Engineer: The target is DNA polymerase III subunit chi: MADTPAPEWWFYHLSRTTLEQAAAPLMAKCLEAGWRVLAVSPSAERRAALDAALWTYEDKSFLPHGQAEAPGLDAARQPVLLSAKAENVNGAAALVLMDGVTVPVDAPYTRCMVMFDDGDSGARTKARAQFKAAKDAGLVTRYFQQTPKGGWSEAGV

The starting minibinder is: RNYEKEFAKLMRMFKVLFRDDKEILHKINKTYYREYMAILSTAKDEKDLEKRLDKFLKDIKKDYEESKKVVEEEKRQ

Predicted structure:
Amino acid sequence: MADTPAPEWWFYHLSRTTLEQAAAPLMAKCLEAGWRVLAVSPSAERRAALDAALWTYEDKSFLPHGQAEAPGLDAARQPVLLSAKAENVNGAAALVLMDGVTVPVDAPYTRCMVMFDDGDSGARTKARAQFKAAKDAGLVTRYFQQTPKGGWSEAGV
Amino acid sequence: RNYEKEFAKLMRMFKVLFRDDKEILHKINKTYYREYMAILSTAKDEKDLEKRLDKFLKDIKKDYEESKKVVEEEKRQ
């Protein structure tokens, strides 16, 4: 029986920067790896803030992206697609989940990345549930805490 | 010829030029990206696509050089 590779589940616990500031360099690394990105949040305000941050991130970067709900924009062409729904219309290999969004652990992505703010108890609760579900399914799970300089330190090691 | 790579290079050049004015940079990136996407979605065939992308990139390059002159003049004042 031919199987698709199982997703790896990486969890990013933020305490120092905005989610948008932290997400931009992670998405840049995905694009460098040749991965398209689907970034999901039900909050229009979150999606607008992320849209703006991606246009202005770092002097020498260019992170082409679009919002799925934007009129006249071809969602399928976007290397990074910002959406209210976890619908993989742009061929993403990386899924970024924000603001408490969860999906089945066997979602067909190479990497599922859960980002959540320390101060958002609802999002933290959903992230913990997603972490437990991925761990119980025997999937690769990694958990990162934000450092004072805005980088990442892997927790639980 | 890689039009996507050339477009990305020009957008990065604008980002360096306007790094101190995120509002201008946001408008520039959004405007050109929307036009680039419109060309990709409305081109009649490959010949039309290549013709429109070639002109588009030349126009952006011209706009960049003009913007660079304005920014340099502002710094002298």

Analyst: All structures and outcomes here are computed predictions, with no experimental check.

Engineer: What happens with Asn29Leu and Arg34His, both in the binder's second helix?

Analyst: Predicted affinity rises sharply, and this variant becomes the baseline. Leu29 lies against the target's Trp55, as the asparagine did, and a hydrophobic side chain plausibly suits that indole ring better. His34 rests on target Leu73, whereas the arginine only grazed target Pro71. The edits come together, so neither can take sole credit.

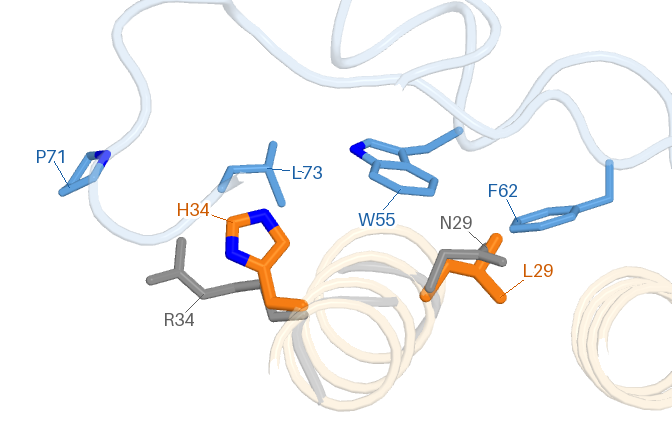
Asn29Leu and Arg34His, with old side chains in gray, new ones in orange, and target Trp55, Phe62, Pro71 and Leu73 in blue. In every panel, a dashed line is a polar contact in that particular model; the text counts only contacts that most of the models share.

Engineer: What about Lys9Glu, in the first helix?

Analyst: The modelled interaction is essentially unchanged, so the baseline keeps Lys9. Neither side chain makes lasting contact with the target, which probably explains why reversing the charge matters so little.

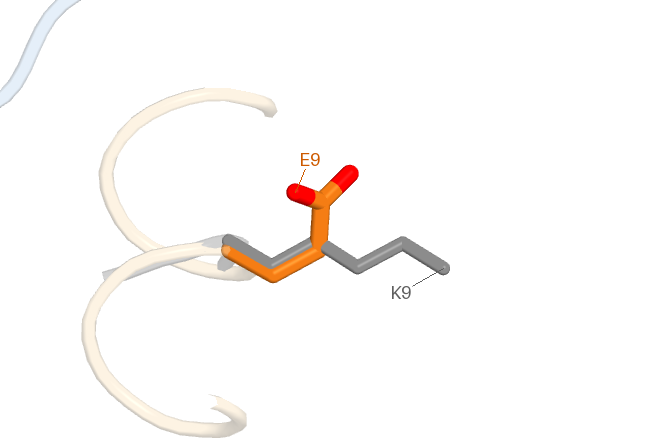
Lys9Glu, with no target residue near enough to be drawn.

Engineer: And His26Ile, in the second helix?

Analyst: It is expected to help greatly, and it joins the baseline. The histidine touched the target's Ala52 and Trp55; isoleucine keeps both and also reaches Thr56. Its branched, nonpolar shape seems to fit this face of the target helix. Elsewhere, binder Lys30 gains a salt bridge to target Asp51, and binder Lys15 a hydrogen bond to the backbone of target Trp55.

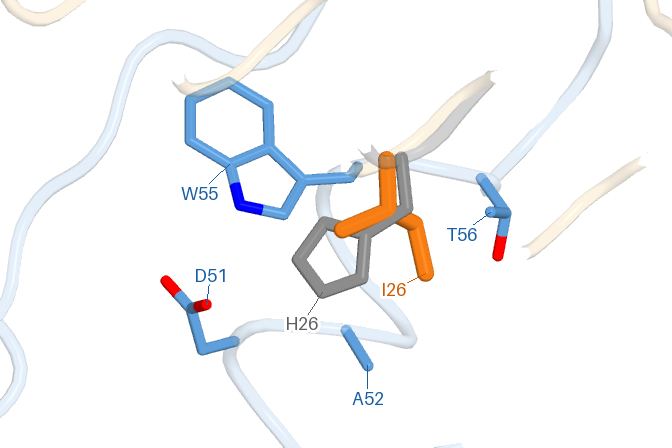
His26Ile beside target Asp51, Ala52, Trp55 and Thr56.

Engineer: How do Asn2Asp and Leu29Val fare together?

Analyst: Predicted affinity holds about level, and neither edit is kept. Binder position 2 is in a loop with no stable target contact before or after. Val29 stays on the target's Trp55 and also meets Phe62, suggesting that a smaller aliphatic side chain is acceptable here.

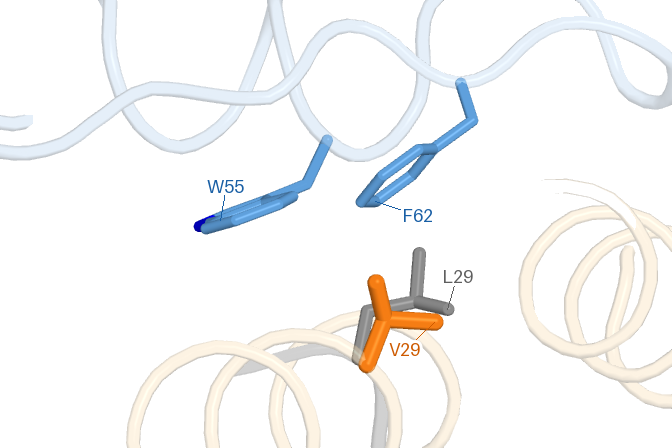
Leu29Val with target Trp55 and Phe62.

Engineer: What comes of Met11Leu in the first helix with Lys30Met in the second?

Analyst: The modelled interaction gets much weaker, so the baseline stands. Leu11 still touches target Phe62 and Met30 still touches target Trp55, but uncharged methionine cannot keep the salt bridge to target Asp51. Binder Phe7 and Leu40 also lose contact with the target's Phe62 and Arg77, respectively. The missing charge pair is a plausible cause, though the new shape at position 11 could matter too.

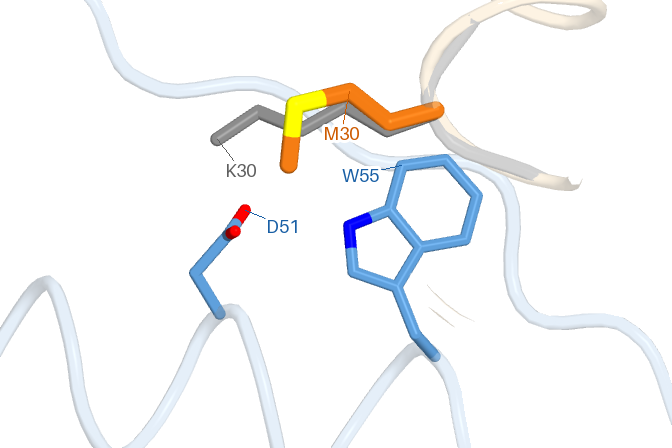
Lys30Met next to target Asp51 and Trp55.

Engineer: And Ile26Met with Tyr33Pro, both in the second helix?

Analyst: This pair is expected to hurt badly and is left out. In the baseline, Tyr33 touches the target's Trp55, Phe62, Pro64 and His65 and hydrogen-bonds to its Gln78. The variant cannot be placed reliably on the target, so its contacts are unknown. Proline removes the aromatic ring and tends to disrupt helices, making it the likelier culprit, but the methionine's effect is not separated.

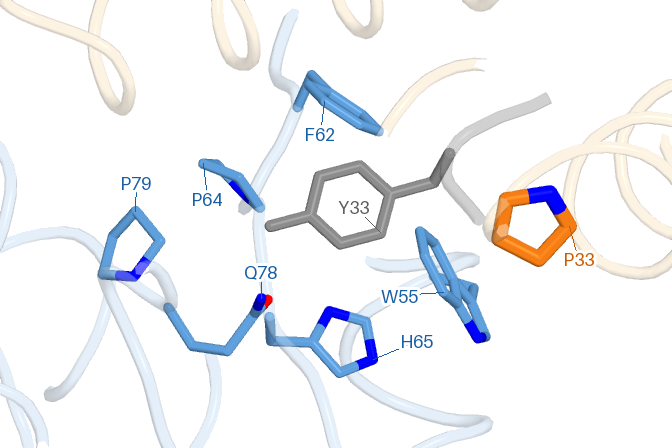
Tyr33Pro, with the variant laid onto the baseline's pose, among target Trp55, Phe62, Pro64, His65, Gln78 and Pro79.

Engineer: What do Met11Val and Ile26Glu do?

Analyst: Predicted affinity falls steeply, and both are discarded. Glu26 still touches the target's Ala52 and Trp55, but loses Thr56 and brings a negative charge close to Asp51. Repulsion and poorer nonpolar packing could both contribute. Val11 remains on target Phe62, although its smaller size may share the blame.

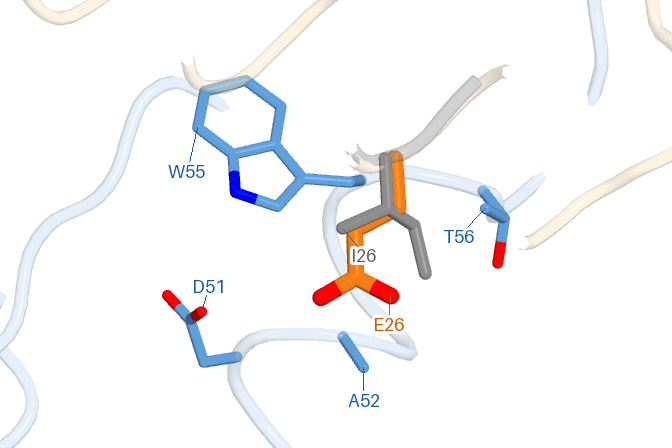
Ile26Glu near target Asp51, Ala52, Trp55 and Thr56.

Engineer: How about Leu29Gln with Lys75Arg?

Analyst: The modelled interaction gets weaker, so neither carries forward. Binder position 75, in the third helix, has no persistent target contact with either residue. Gln29 still lies on target Trp55, so the likely cost is a polar amide where leucine offered a hydrocarbon surface. That reading also fits the starting asparagine.

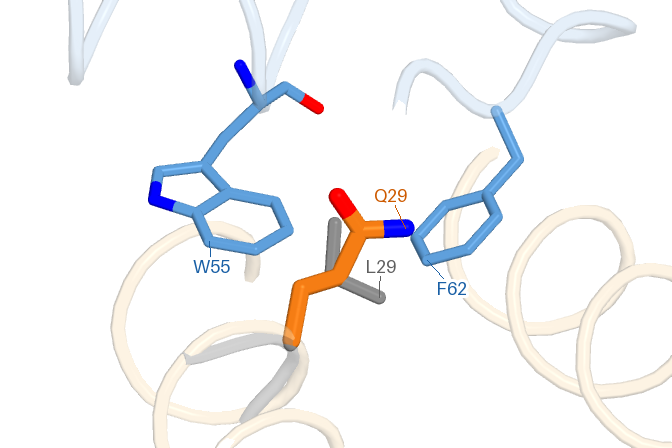
Leu29Gln alongside target Trp55 and Phe62.

Engineer: What does Phe7Tyr do in the first helix?

Analyst: It is expected to hurt, and Phe7 stays. Either ring sits against the target's Phe62, but in the variant, binder Tyr33 loses its own contact with that residue. The added hydroxyl may disturb how these aromatic side chains fit together.

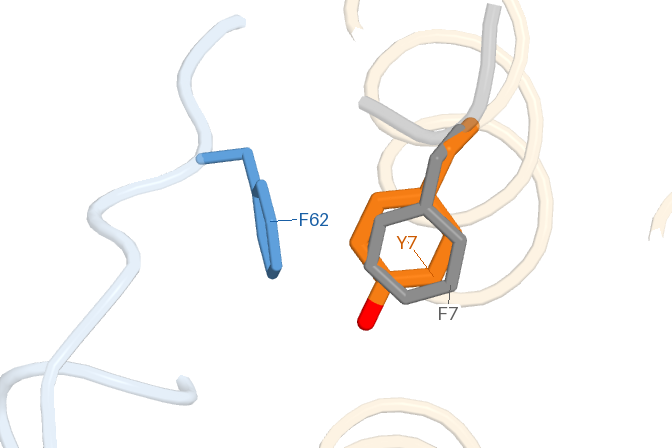
Phe7Tyr with target Phe62.

Engineer: And Arg12Met, further along that helix?

Analyst: Predicted affinity hardly moves, and the baseline keeps arginine. Methionine lies along the target's Lys60 and Ser61 just as arginine does, so this contact appears not to need a positive charge.

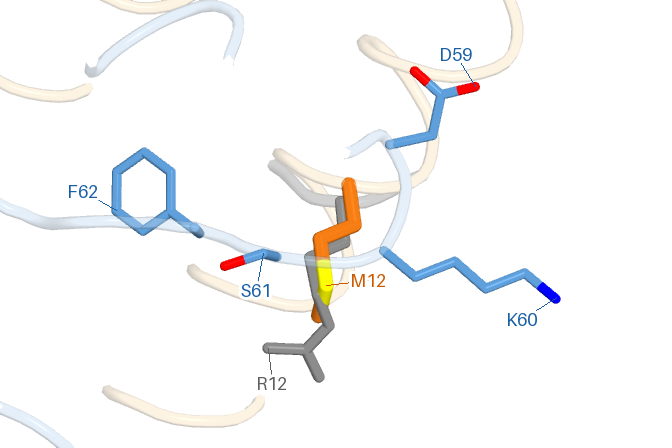
Arg12Met beside target Asp59, Lys60, Ser61 and Phe62.

Engineer: What about Lys15Leu, also in the first helix?

Analyst: Predicted affinity falls, so Lys15 remains. The lysine hydrogen-bonds to the backbone of the target's Trp55, Tyr57, Glu58 and Ser61, where a helix gives way to a loop. Leucine instead leans on target Lys60, Ser61 and Phe62, and its side chain cannot donate hydrogen bonds. Exposed backbone carbonyls suit an ammonium group, and the new packing apparently does not make up for its loss.

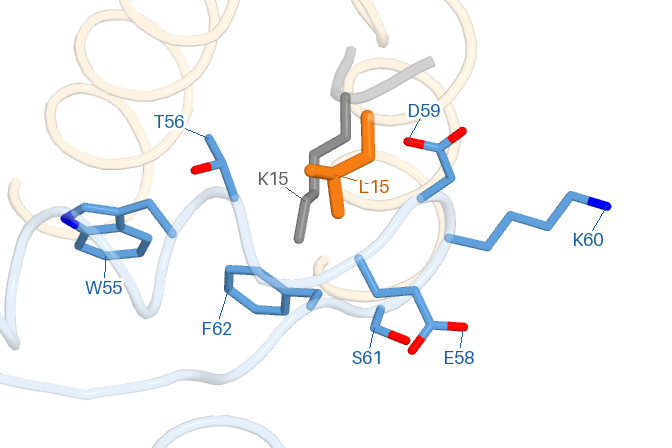
Lys15Leu among target Trp55, Thr56, Glu58, Asp59, Lys60, Ser61 and Phe62.

Engineer: How does Ile26Trp compare with the baseline?

Analyst: The modelled interaction gets far weaker, and isoleucine stays. Despite its size, the new tryptophan touches only the target's Trp55, giving up Ala52 and Thr56. Hydrophobicity alone seems insufficient here: the broad, rigid ring probably cannot settle where isoleucine does.

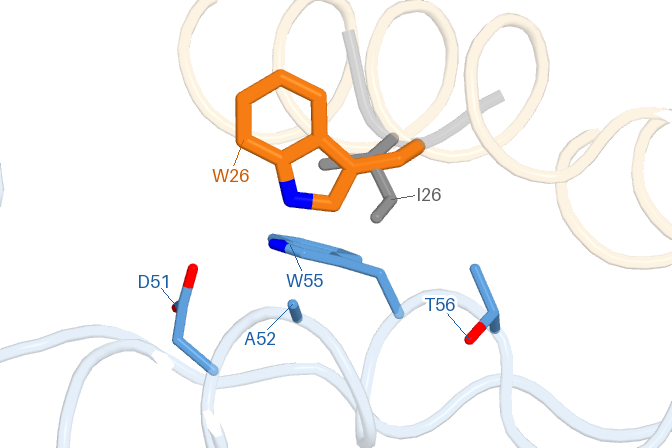
Ile26Trp with target Asp51, Ala52, Trp55 and Thr56.

Engineer: What if Lys15Leu comes with Arg19Ala, in the loop after the first helix?

Analyst: Together they are expected to hurt severely, and neither is adopted. Leu15 again forfeits the backbone hydrogen bonds, while Ala19 scarcely reaches target Asp59, with which the arginine formed a salt bridge. The drop is larger than for Lys15Leu alone, suggesting that this bridge adds support of its own.

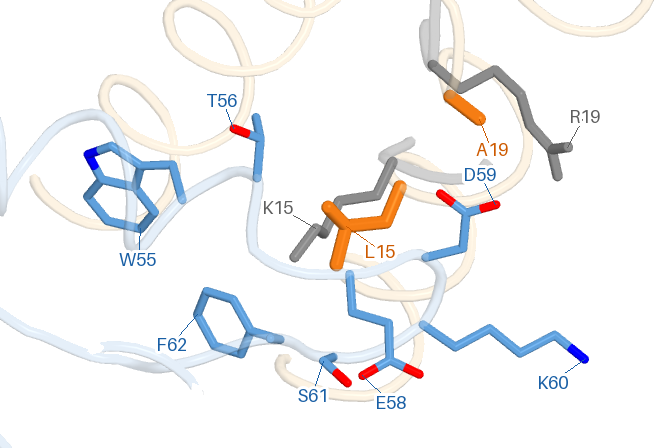
Lys15Leu and Arg19Ala near target Trp55, Thr56 and Glu58 through Phe62.

Engineer: And Arg12Ile with Val16Glu, both in the first helix?

Analyst: The modelled interaction stays about as strong, leaving the baseline as it is. Ile12 keeps contact with the target's Lys60 and Ser61 and adds Phe62. Val16 rested on target Asp59, whereas Glu16 only brushes it and neighboring Lys60. Both binder positions look tolerant, though opposing effects could be cancelling.

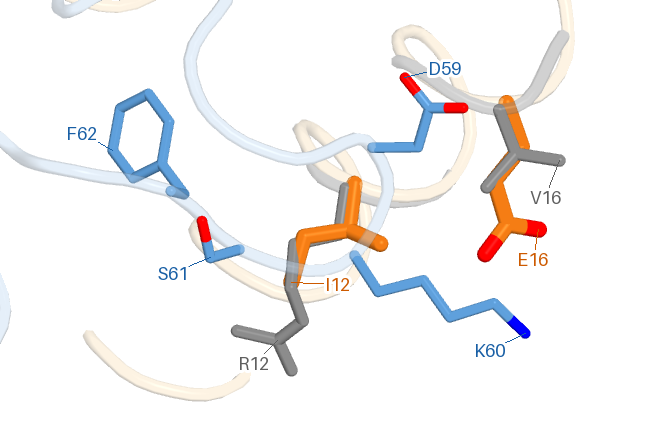
Arg12Ile and Val16Glu beside target Asp59, Lys60, Ser61 and Phe62.

Engineer: What is the effect of Lys22Tyr, early in the second helix?

Analyst: Predicted affinity falls, and the edit is dropped. Both side chains touch target Thr56. Elsewhere, binder Met37 loses contact with target Arg77, while binder Lys15 gains a hydrogen bond to target Ser61. These shifts do not clearly explain the result.

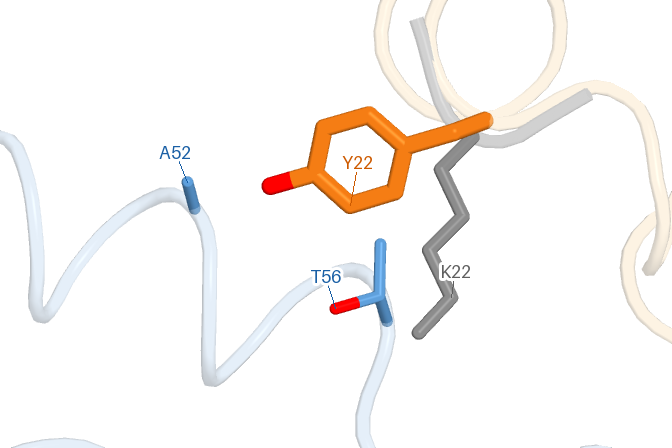
Lys22Tyr next to target Ala52 and Thr56.

Engineer: How about Arg19Met with Ile26Val?

Analyst: That combination is expected to hurt, so the baseline holds. Met19 loses the salt bridge and makes only glancing contact with target Asp59. Val26, a carbon shorter than isoleucine, keeps the target's Trp55 but no longer reaches Ala52 or Thr56. Either loss, or both, could be responsible.

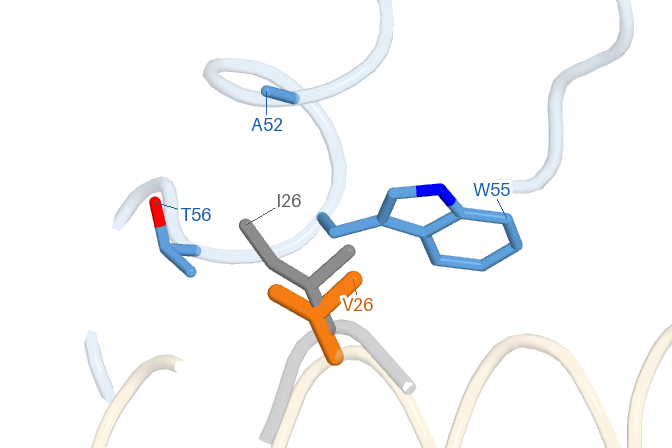
Ile26Val with target Ala52, Trp55 and Thr56.

Engineer: What does Lys15Arg do?

Analyst: Predicted affinity falls a long way, and lysine is retained. Arginine keeps the positive charge and still hydrogen-bonds to the target backbone at Trp55, Glu58 and Ser61, but trades Tyr57 for Asp59. The contacts alone do not explain so large a drop. Perhaps the loop fits lysine's compact tip better than a wide, flat guanidinium group.

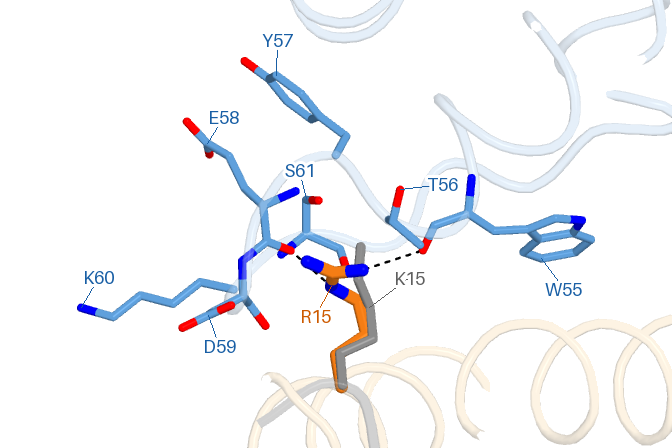
Lys15Arg among target residues Trp55 through Ser61.

Engineer: And Arg12Lys together with Leu29Phe?

Analyst: The modelled interaction gets much weaker, and both edits are set aside. Lys12 keeps the target's Ser61 and exchanges Lys60 for Phe62. Phe29 touches target Phe62 as well as Trp55, while binder Tyr33 loses its Phe62 contact. Since position 12 tolerates other replacements, crowding by the ring at 29 is the likelier explanation, though this variant does not isolate it.

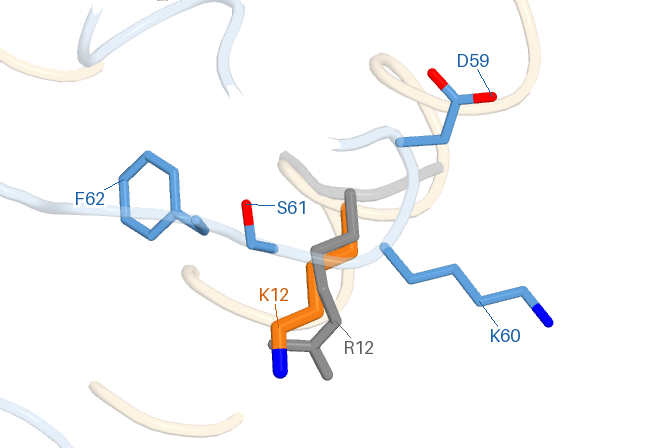
Arg12Lys alongside target Asp59, Lys60, Ser61 and Phe62.

Engineer: Which design comes out best overall?

Analyst: The baseline carrying His26Ile, Asn29Leu and Arg34His, whose predicted affinity is far above that of the start. Its sequence is: RNYEKEFAKLMRMFKVLFRDDKEILIKILKTYYHEYMAILSTAKDEKDLEKRLDKFLKDIKKDYEESKKVVEEEKRQ

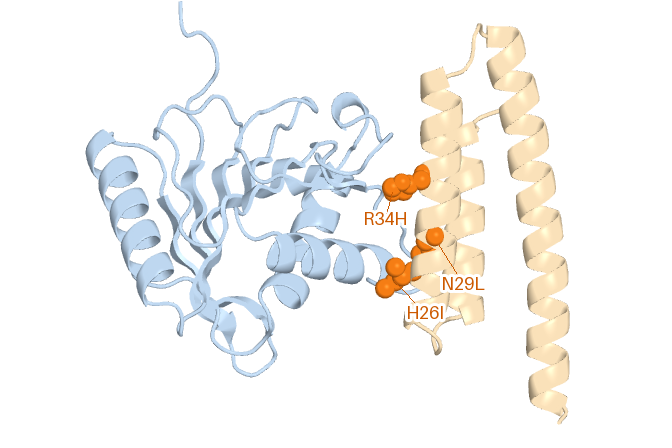
The whole final complex, with the target pale blue, the binder pale orange and the side chains that differ from the start as orange spheres.

Engineer: So what does this target want from a binder?

Analyst: The predictions favor closely fitted nonpolar packing around the target's Trp55 and Phe62. On the binder, that means isoleucine at 26 and a modest aliphatic residue, leucine or valine, at 29. Tyr33 spans both target rings, while Phe7 and Met11 rest against target Phe62.

They also favor specific positive side chains on the binder: lysine at 15 for the target's backbone carbonyls, Arg19 for target Asp59, and Lys30 for target Asp51. The evidence for Lys15 is the most direct, since both salt bridges are changed only in paired edits. Binder positions 2, 9, 12 and 16 appear more forgiving.

Single edits argue against tryptophan at 26, leucine or arginine at 15, and tyrosine at 7 or 22. With less certainty, paired edits argue against glutamate or valine at 26, a polar or aromatic residue at 29, and proline at 33. At positions 15 and 26, the predictions favor a particular shape as well as the matching charge or hydrophobicity.